Scientist: A tryptophan sits on a strand of the target, a SnoaL-like domain-containing protein from Streptomycetaceae, between a helix and a pair of loops. A minibinder lies across it.

The target is: MTSETDPGTAPATQVTAVDTLYAQVQQFYAHQMQLLDSFDAERWADTFTEDAVFDLPALERPVRGRAELAAAVRRTKERQERNREQQRHWVGMLQVQPQPDGTLGTRYYALIYVTPDGGASTVMRMCVIEDVLVPYLGEWRACSRRVTFDG

The starting binder is: GRRRRRRLSDEEFAAFYQFFALVFYAYLALNGGDDFSLEELEEFMRRAARVYEKYYGPEAVDDLLRRLD

Structure prediction before any mutation:
């Protein structure tokens, strides 16, 4: 829209940007979590930057980089198959905070459901997740993820 | 396949401009900014480009900086 190219235009341009950004980030997380839950390890890892850091509470040190991220997905696939169960991530309560360096800070809740073969779904874990997202060639990538478990 | 570090097409430059403009406008909205100039937006983009060199590669960043001048 050519009428929206002047940065000195009214606050309505800025409000539209907030809404557009929020929708894009929601779509990003929907896609990313569905890649994870379908065990597309390579495409899931591609939603992170090459040197991304994924910090989980139970680990002595964070998972670093796409190779380790993809390997983690393959391990959870094997474990879920062995245990005859399916896990699924449901995320919500998203906050998006653009930063002066062009990154986004995000904070959201994740519920991890587990469904045993032939059984009922239950919540295995409630998490708070804080990410840093960077734009890359018309897409978002996560460069940092920190997970905090309830309990 | 192509290496991920390369010069940007016109479409890739437009995507960069569009995304960082989106971030800048949203940042101003959430932090009380009401007015800004094209020069302020482009200076923000120059800062962002230098921060993101490791993602875009040095040739792409040089290309971005030239196009923003």
């Amino acid at each position: 829209m050519t009428s929206e190219t002047d940065p000195g235009t009214a606050p309505a341009t800025q409000v539209t940007a907030v809404d557009t950004l929020y929708a894009q980030v929601q779509q990003f997380y929907a896609h990313q979590m569905q890649l994870l839950d379908s065990f597309d390890a390579e495409r899931w890892a591609d939603t992170f930057t090459e040197d991304a850091v994924f910090d989980l509470p139970a680990l002595e040190r964070p998972v670093r980089g796409r190779a380790e991220l993809a390997a983690a997905v393959r391990r959870t696939k094997e474990r879920q198959e062995r245990n005859r169960e399916q896990q699924r991530h449901w995320v919500g309560m998203l906050q998006v905070q653009p930063q002066p360096d062009g990154t986004l800070g995000t904070r959201y809740y994740a519920l991890i459901y587990v469904t045993p073969d032939g059984g009922a779904s239950t919540v295995m874990r409630m998490c708070v997740i804080e990410d840093v997202l960077v734009p890359y060639l018309g897409e978002w990538r996560a460069c940092s993820r920190r997970v905090t478990f309830d309990g | 396949g192509r290496r991920r570090r390369r010069r940007l097409s016109d479409e890739e430059f437009a995507a960069f401009y569009q995304f960082f403009a989106l971030v800048f406008y949203a940042y101003l909205a959430l932090n009380g900014g009401d007015d800004f100039s094209l020069e302020e937006l482009e200076e923000f983009m120059r800062r962002a480009a230098r921060v993101y060199e490791k993602y875009y590669g040095p040739e792409a960043v040089d290309d971005l900086l030239r196009r923003l001048d």

How do they meet?

Colleague: The binder's first helix runs along the target's helix and over that tryptophan, W140. Its second helix reaches the target's loops around G102 and L137. Every structure and outcome here is computed, and none rests on a binding measurement.

Scientist: What does A15G/Y27K do? The binder's A15 touches the target's L137, and Y27 lies against P98, Q99 and P100.

Colleague: The modelled interaction gets weaker. K27 keeps those neighbours, but G15 loses L137, and the binder's G33 drops a hydrogen bond to Q14. Glycine may loosen the helix, or lysine may cover the prolines less well.

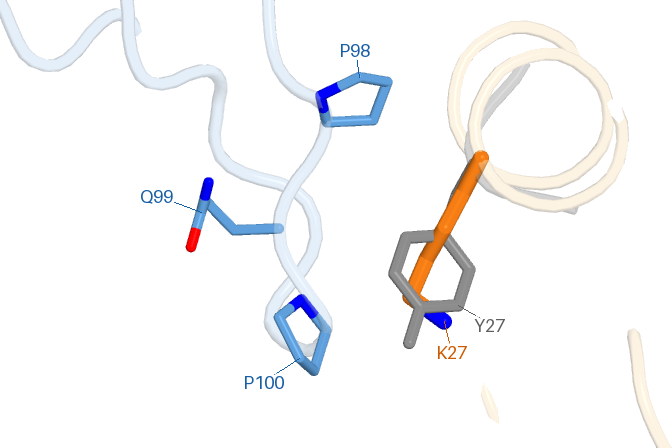
Y27K beside the target's P98, Q99 and P100, with the old side chain gray, the new one orange and target residues blue. Throughout, dashed lines are the polar contacts of just the one model drawn; the text follows the consensus of the predictions, so the two can differ.

Scientist: And F19T/F20I? F19 contacts the target's Q24, P135 and G138 through W140, while F20 meets G102 and P135.

Colleague: The modelled interaction gets much stronger, and this variant becomes the baseline. T19 keeps only W140 and I20 only P135, but the binder's Y52 and Y56 gain contacts. Shedding bulk may let the second helix settle against the target.

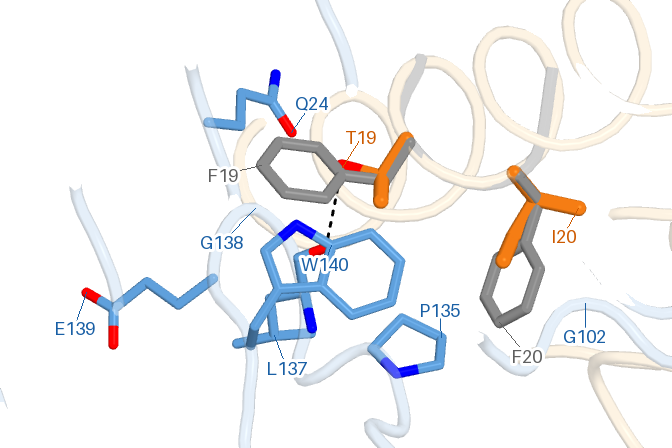
F19T/F20I with the target's Q24, G102, P135 and L137 through W140.

Scientist: What about R4K/A26Q? R4 has no lasting partner, and A26 sits against the target's A17 and V18.

Colleague: That is predicted to be very harmful. K4 is also unengaged. Q26 moves to L21 and P98, while the binder's L22, A29 and L30 lose contacts with the target's helix. Glutamine is probably too long for that close fit.

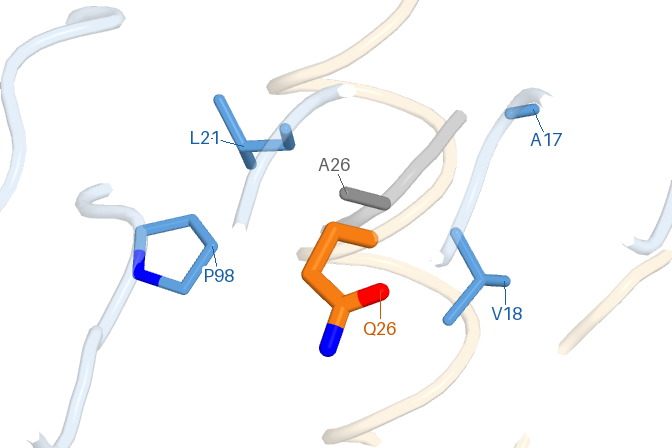
A26Q with the target's A17, V18, L21 and P98.

Scientist: Take F44L/Y56V. F44 rests on the target's P100 and G102. Y56 touches T49 and V134 through Y136, and hydrogen-bonds to the P135 backbone.

Colleague: The modelled interaction weakens sharply. L44 only grazes P100, and V56 touches Y136 and L137 without the hydrogen bond. Losing either ring's broad surface could be responsible.

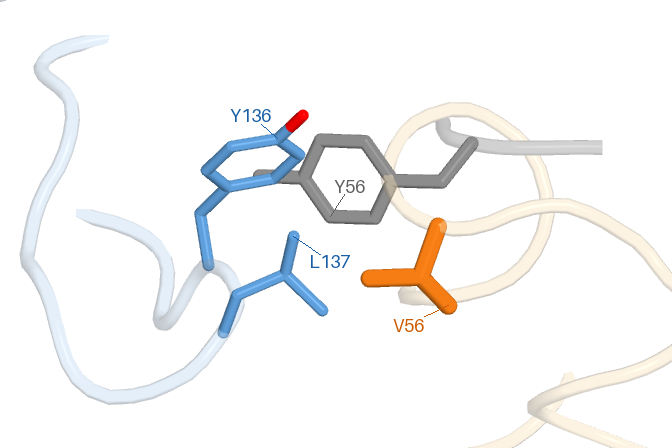
Y56V near the target's Y136 and L137, with the old binder overlaid on the new pose.

Scientist: How does A48H/Y52N fare? A48 skims the target's D101 and G102, and Y52 lies on Y136 and L137.

Colleague: The pair is predicted to be helpful and joins the baseline. The binder shifts, both new residues hydrogen-bond to the D101 backbone, and H48 packs against G102 and P135. The binder's K54 gains a salt bridge to the target's D51. Satisfying exposed loop backbone plausibly outweighs the packing that Y56 gives up.

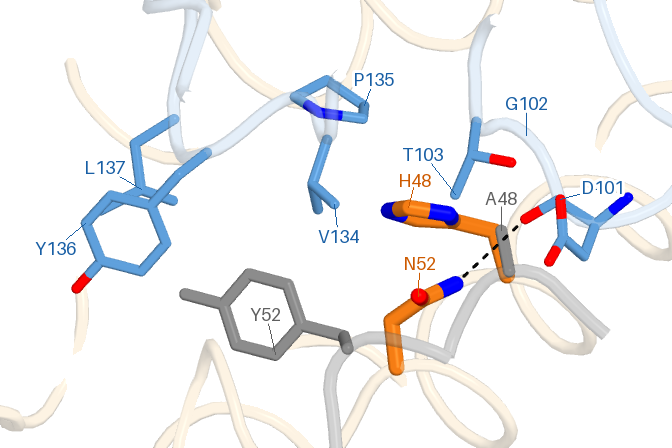
A48H/Y52N with the target's D101 through T103 and V134 through L137.

Scientist: What of G33M, where a loop glycine brushes the target's Q14?

Colleague: It is predicted to be harmless, with no real gain, so the baseline stays. M33 hydrogen-bonds to Q14 through its backbone, which needs no particular side chain.

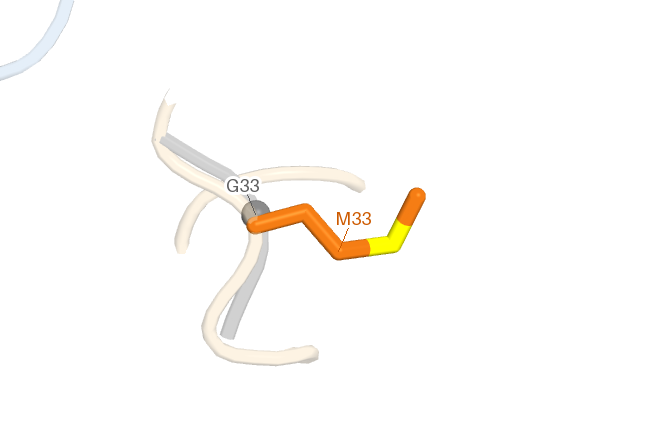
G33M, with the old binder overlaid on the new pose and no target residue near enough to draw.

Scientist: And I20F alone? I20 packs against the target's P135.

Colleague: The modelled interaction becomes far weaker. The binder shifts, F20 finds no stable partner, and the binder's L8 leaves L137. The ring seems too bulky here, which suggests isoleucine contributed to the earlier gain.

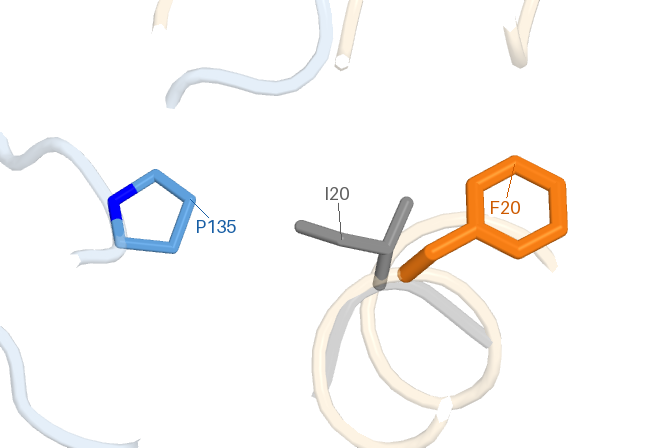
I20F beside the target's P135.

Scientist: How about N52Y? N52 hydrogen-bonds to the backbone of the target's D101.

Colleague: It is predicted to be strongly harmful. Y52 bonds to the D101 and G102 backbones and touches P135, but the binder's H48 trades D101 and P135 for P100. Tyrosine apparently displaces the histidine, so extra bonds at one position can cost a neighbour its fit.

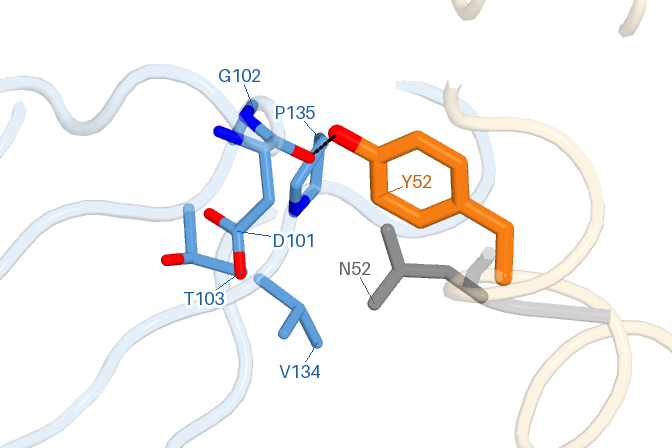
N52Y with the target's D101 through T103, V134 and P135.

Scientist: Consider Y27R/K54L. Y27 covers the target's P98 through P100, and K54 pairs with its D51.

Colleague: The modelled interaction gets weaker. R27 keeps the same partners, while L54 hardly reaches D51. The lost salt bridge could explain it, as could removing a ring from the prolines.

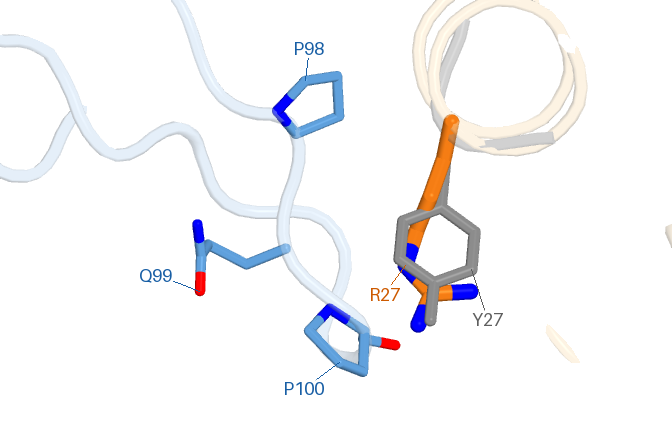
Y27R with the target's P98, Q99 and P100.

Scientist: What happens with R3D/Q18N? Neither binder residue has a steady contact.

Colleague: The prediction barely moves, and neither swap is kept. Both new residues stay unengaged, which probably explains the tolerance.

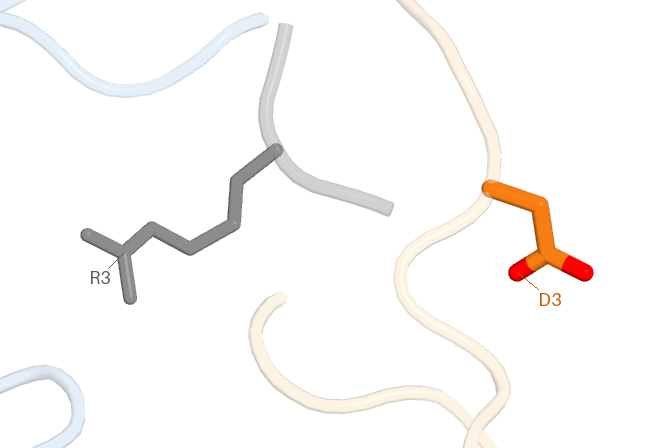
R3D, with the old binder overlaid on the new pose and no target residue within drawing range.

Scientist: And R2H/L22P? R2 is free of the target, while L22 lies on its A17, T20 and L21.

Colleague: This variant is predicted to be harmful. H2 stays free, and P22 keeps just a glancing contact with A17. Proline likely removes hydrophobic packing and strains the helix, since it lacks a backbone amide hydrogen.

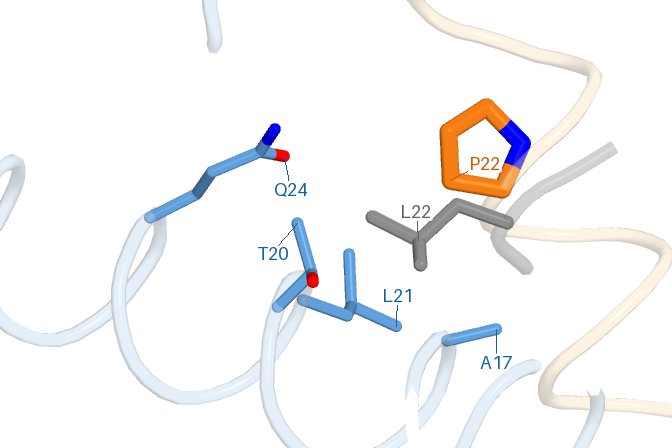
L22P with the target's A17, T20, L21 and Q24.

Scientist: What does F44I do by itself? F44 still rests on the target's P100 and G102.

Colleague: The modelled interaction gets much weaker. I44 scarcely meets P100, the binder shifts, and its N52 loses the bond to D101. As with leucine, a branched chain seems a poor substitute for a flat ring against this loop.

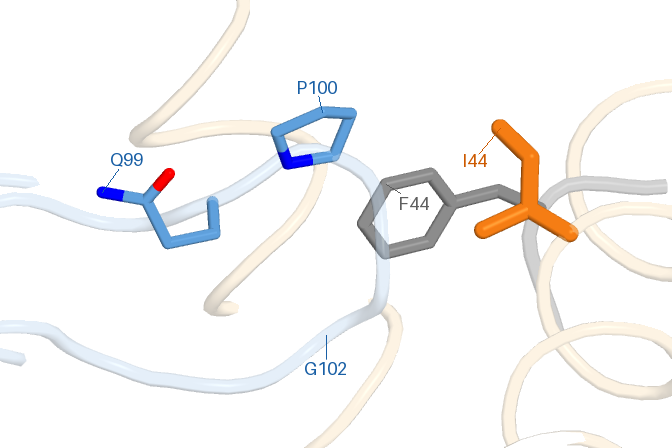
F44I with the target's Q99, P100 and G102.

Scientist: What about T19Q? T19 touches only the target's W140.

Colleague: Here the modelled interaction gets stronger, and Q19 enters the baseline. It keeps W140, adds P135 and G138, and hydrogen-bonds to the backbones of Y136, G138 and E139. Its amide can apparently satisfy a turn that threonine is too short to engage well and phenylalanine could only cover.

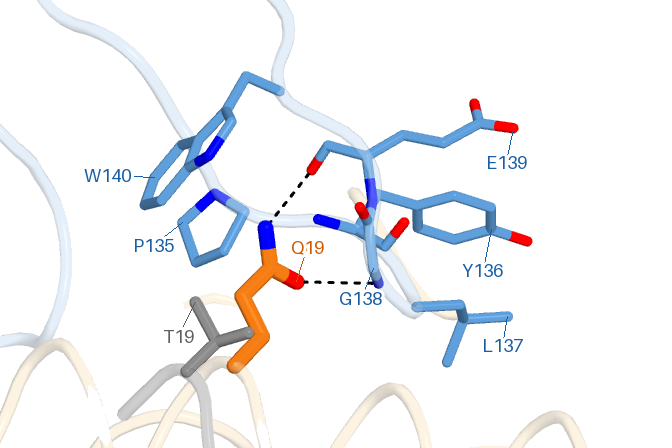
T19Q with the target's P135 through W140.

Scientist: Then V23I/F44Y? V23 contacts the target's G102, L104 and W140, and F44 has P100 and G102.

Colleague: The pair is predicted to be harmless but no better, leaving the baseline unchanged. I23 adds P135, and Y44 keeps its packing while bonding to the Q99 and G102 backbones. That fits a preference for a ring at 44, though the contacts don't explain why the additions bring nothing.

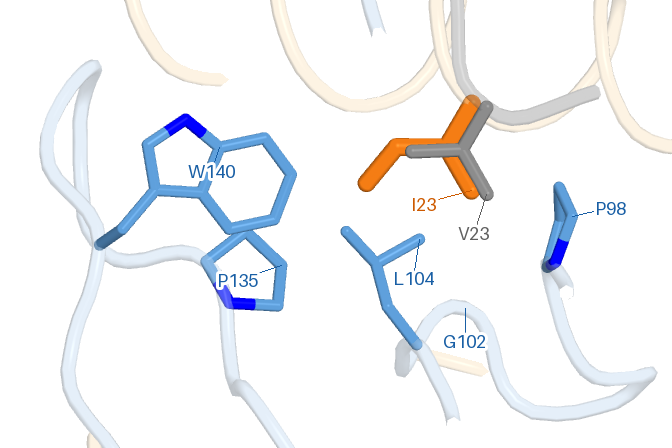
V23I with the target's P98, G102, L104, P135 and W140.

Scientist: How does Y25N/D34L go? Y25 leans on the target's T13 and Q14, and D34 skirts A10, P11 and Q14.

Colleague: The modelled interaction holds about level, and the baseline stands. N25 only brushes A17, and L34 has no lasting partner. This edge of the interface seems to contribute little.

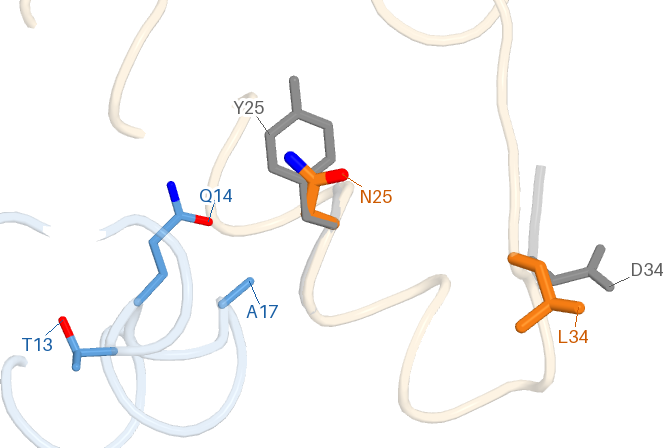
Y25N/D34L with the target's T13, Q14 and A17.

Scientist: And A26Q/Y55E? A26 sits on the target's A17 and V18, and Y55 on T49 and V134.

Colleague: Together they are predicted to be harmful. Q26 reaches V18, L21 and P98, and the binder's L22 again loses L21. E55 keeps tyrosine's partners but brings a negative charge near the target's D51. Crowding, repulsion or both may be at work.

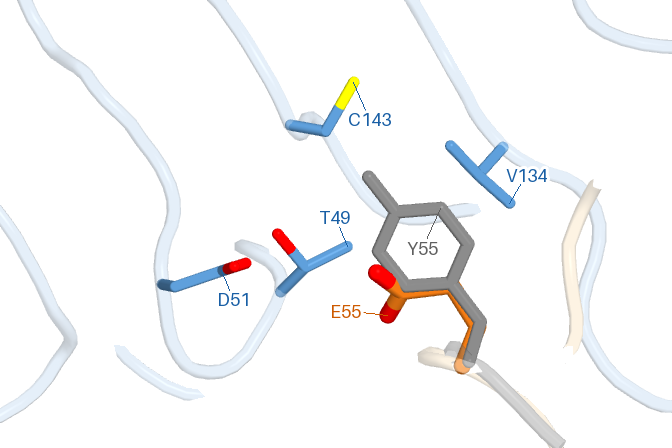
Y55E with the target's T49, D51, V134 and C143.

Scientist: Which design comes out best?

Colleague: The one carrying F19Q/F20I/A48H/Y52N. Its modelled interaction is far stronger than the starting binder's, and its interface is predicted with confidence.

Its sequence is: GRRRRRRLSDEEFAAFYQQIALVFYAYLALNGGDDFSLEELEEFMRRHARVNEKYYGPEAVDDLLRRLD

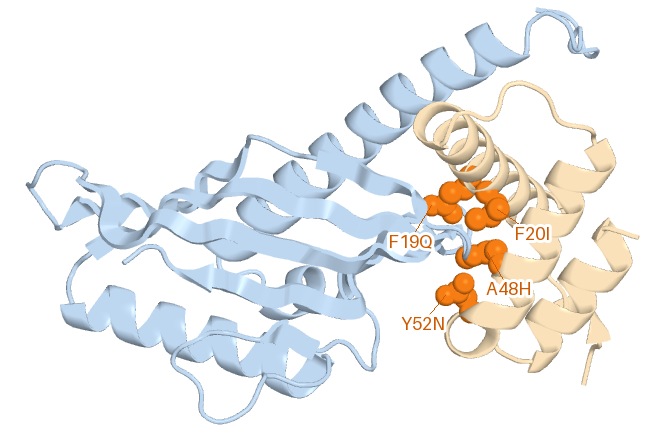
The final complex, with the target pale blue, the binder pale orange and side chains that differ from the start as orange spheres.

Scientist: So what does this target want from a binder?

Colleague: The predictions favor polar side chains that reach its loop backbones: glutamine at binder position 19 for the turn before W140, and histidine at 48 with asparagine at 52 for D101. Around those, they favor isoleucine at 20 against P135, valine or isoleucine at 23 against W140, and an aromatic ring at 44 over P100 and G102.

On evidence from paired swaps only, they also favor keeping leucine at 22 and a small residue at 26 against the target's helix, alanine at 15, tyrosines at 27, 55 and 56, and lysine at 54 opposite the target's D51.

The clearest things to avoid are phenylalanine at 20, tyrosine at 52 beside H48, and branched aliphatic chains at 44. Proline or glycine in the first helix, glutamine at 26 and negative charge near D51 also look unfavorable in the predictions.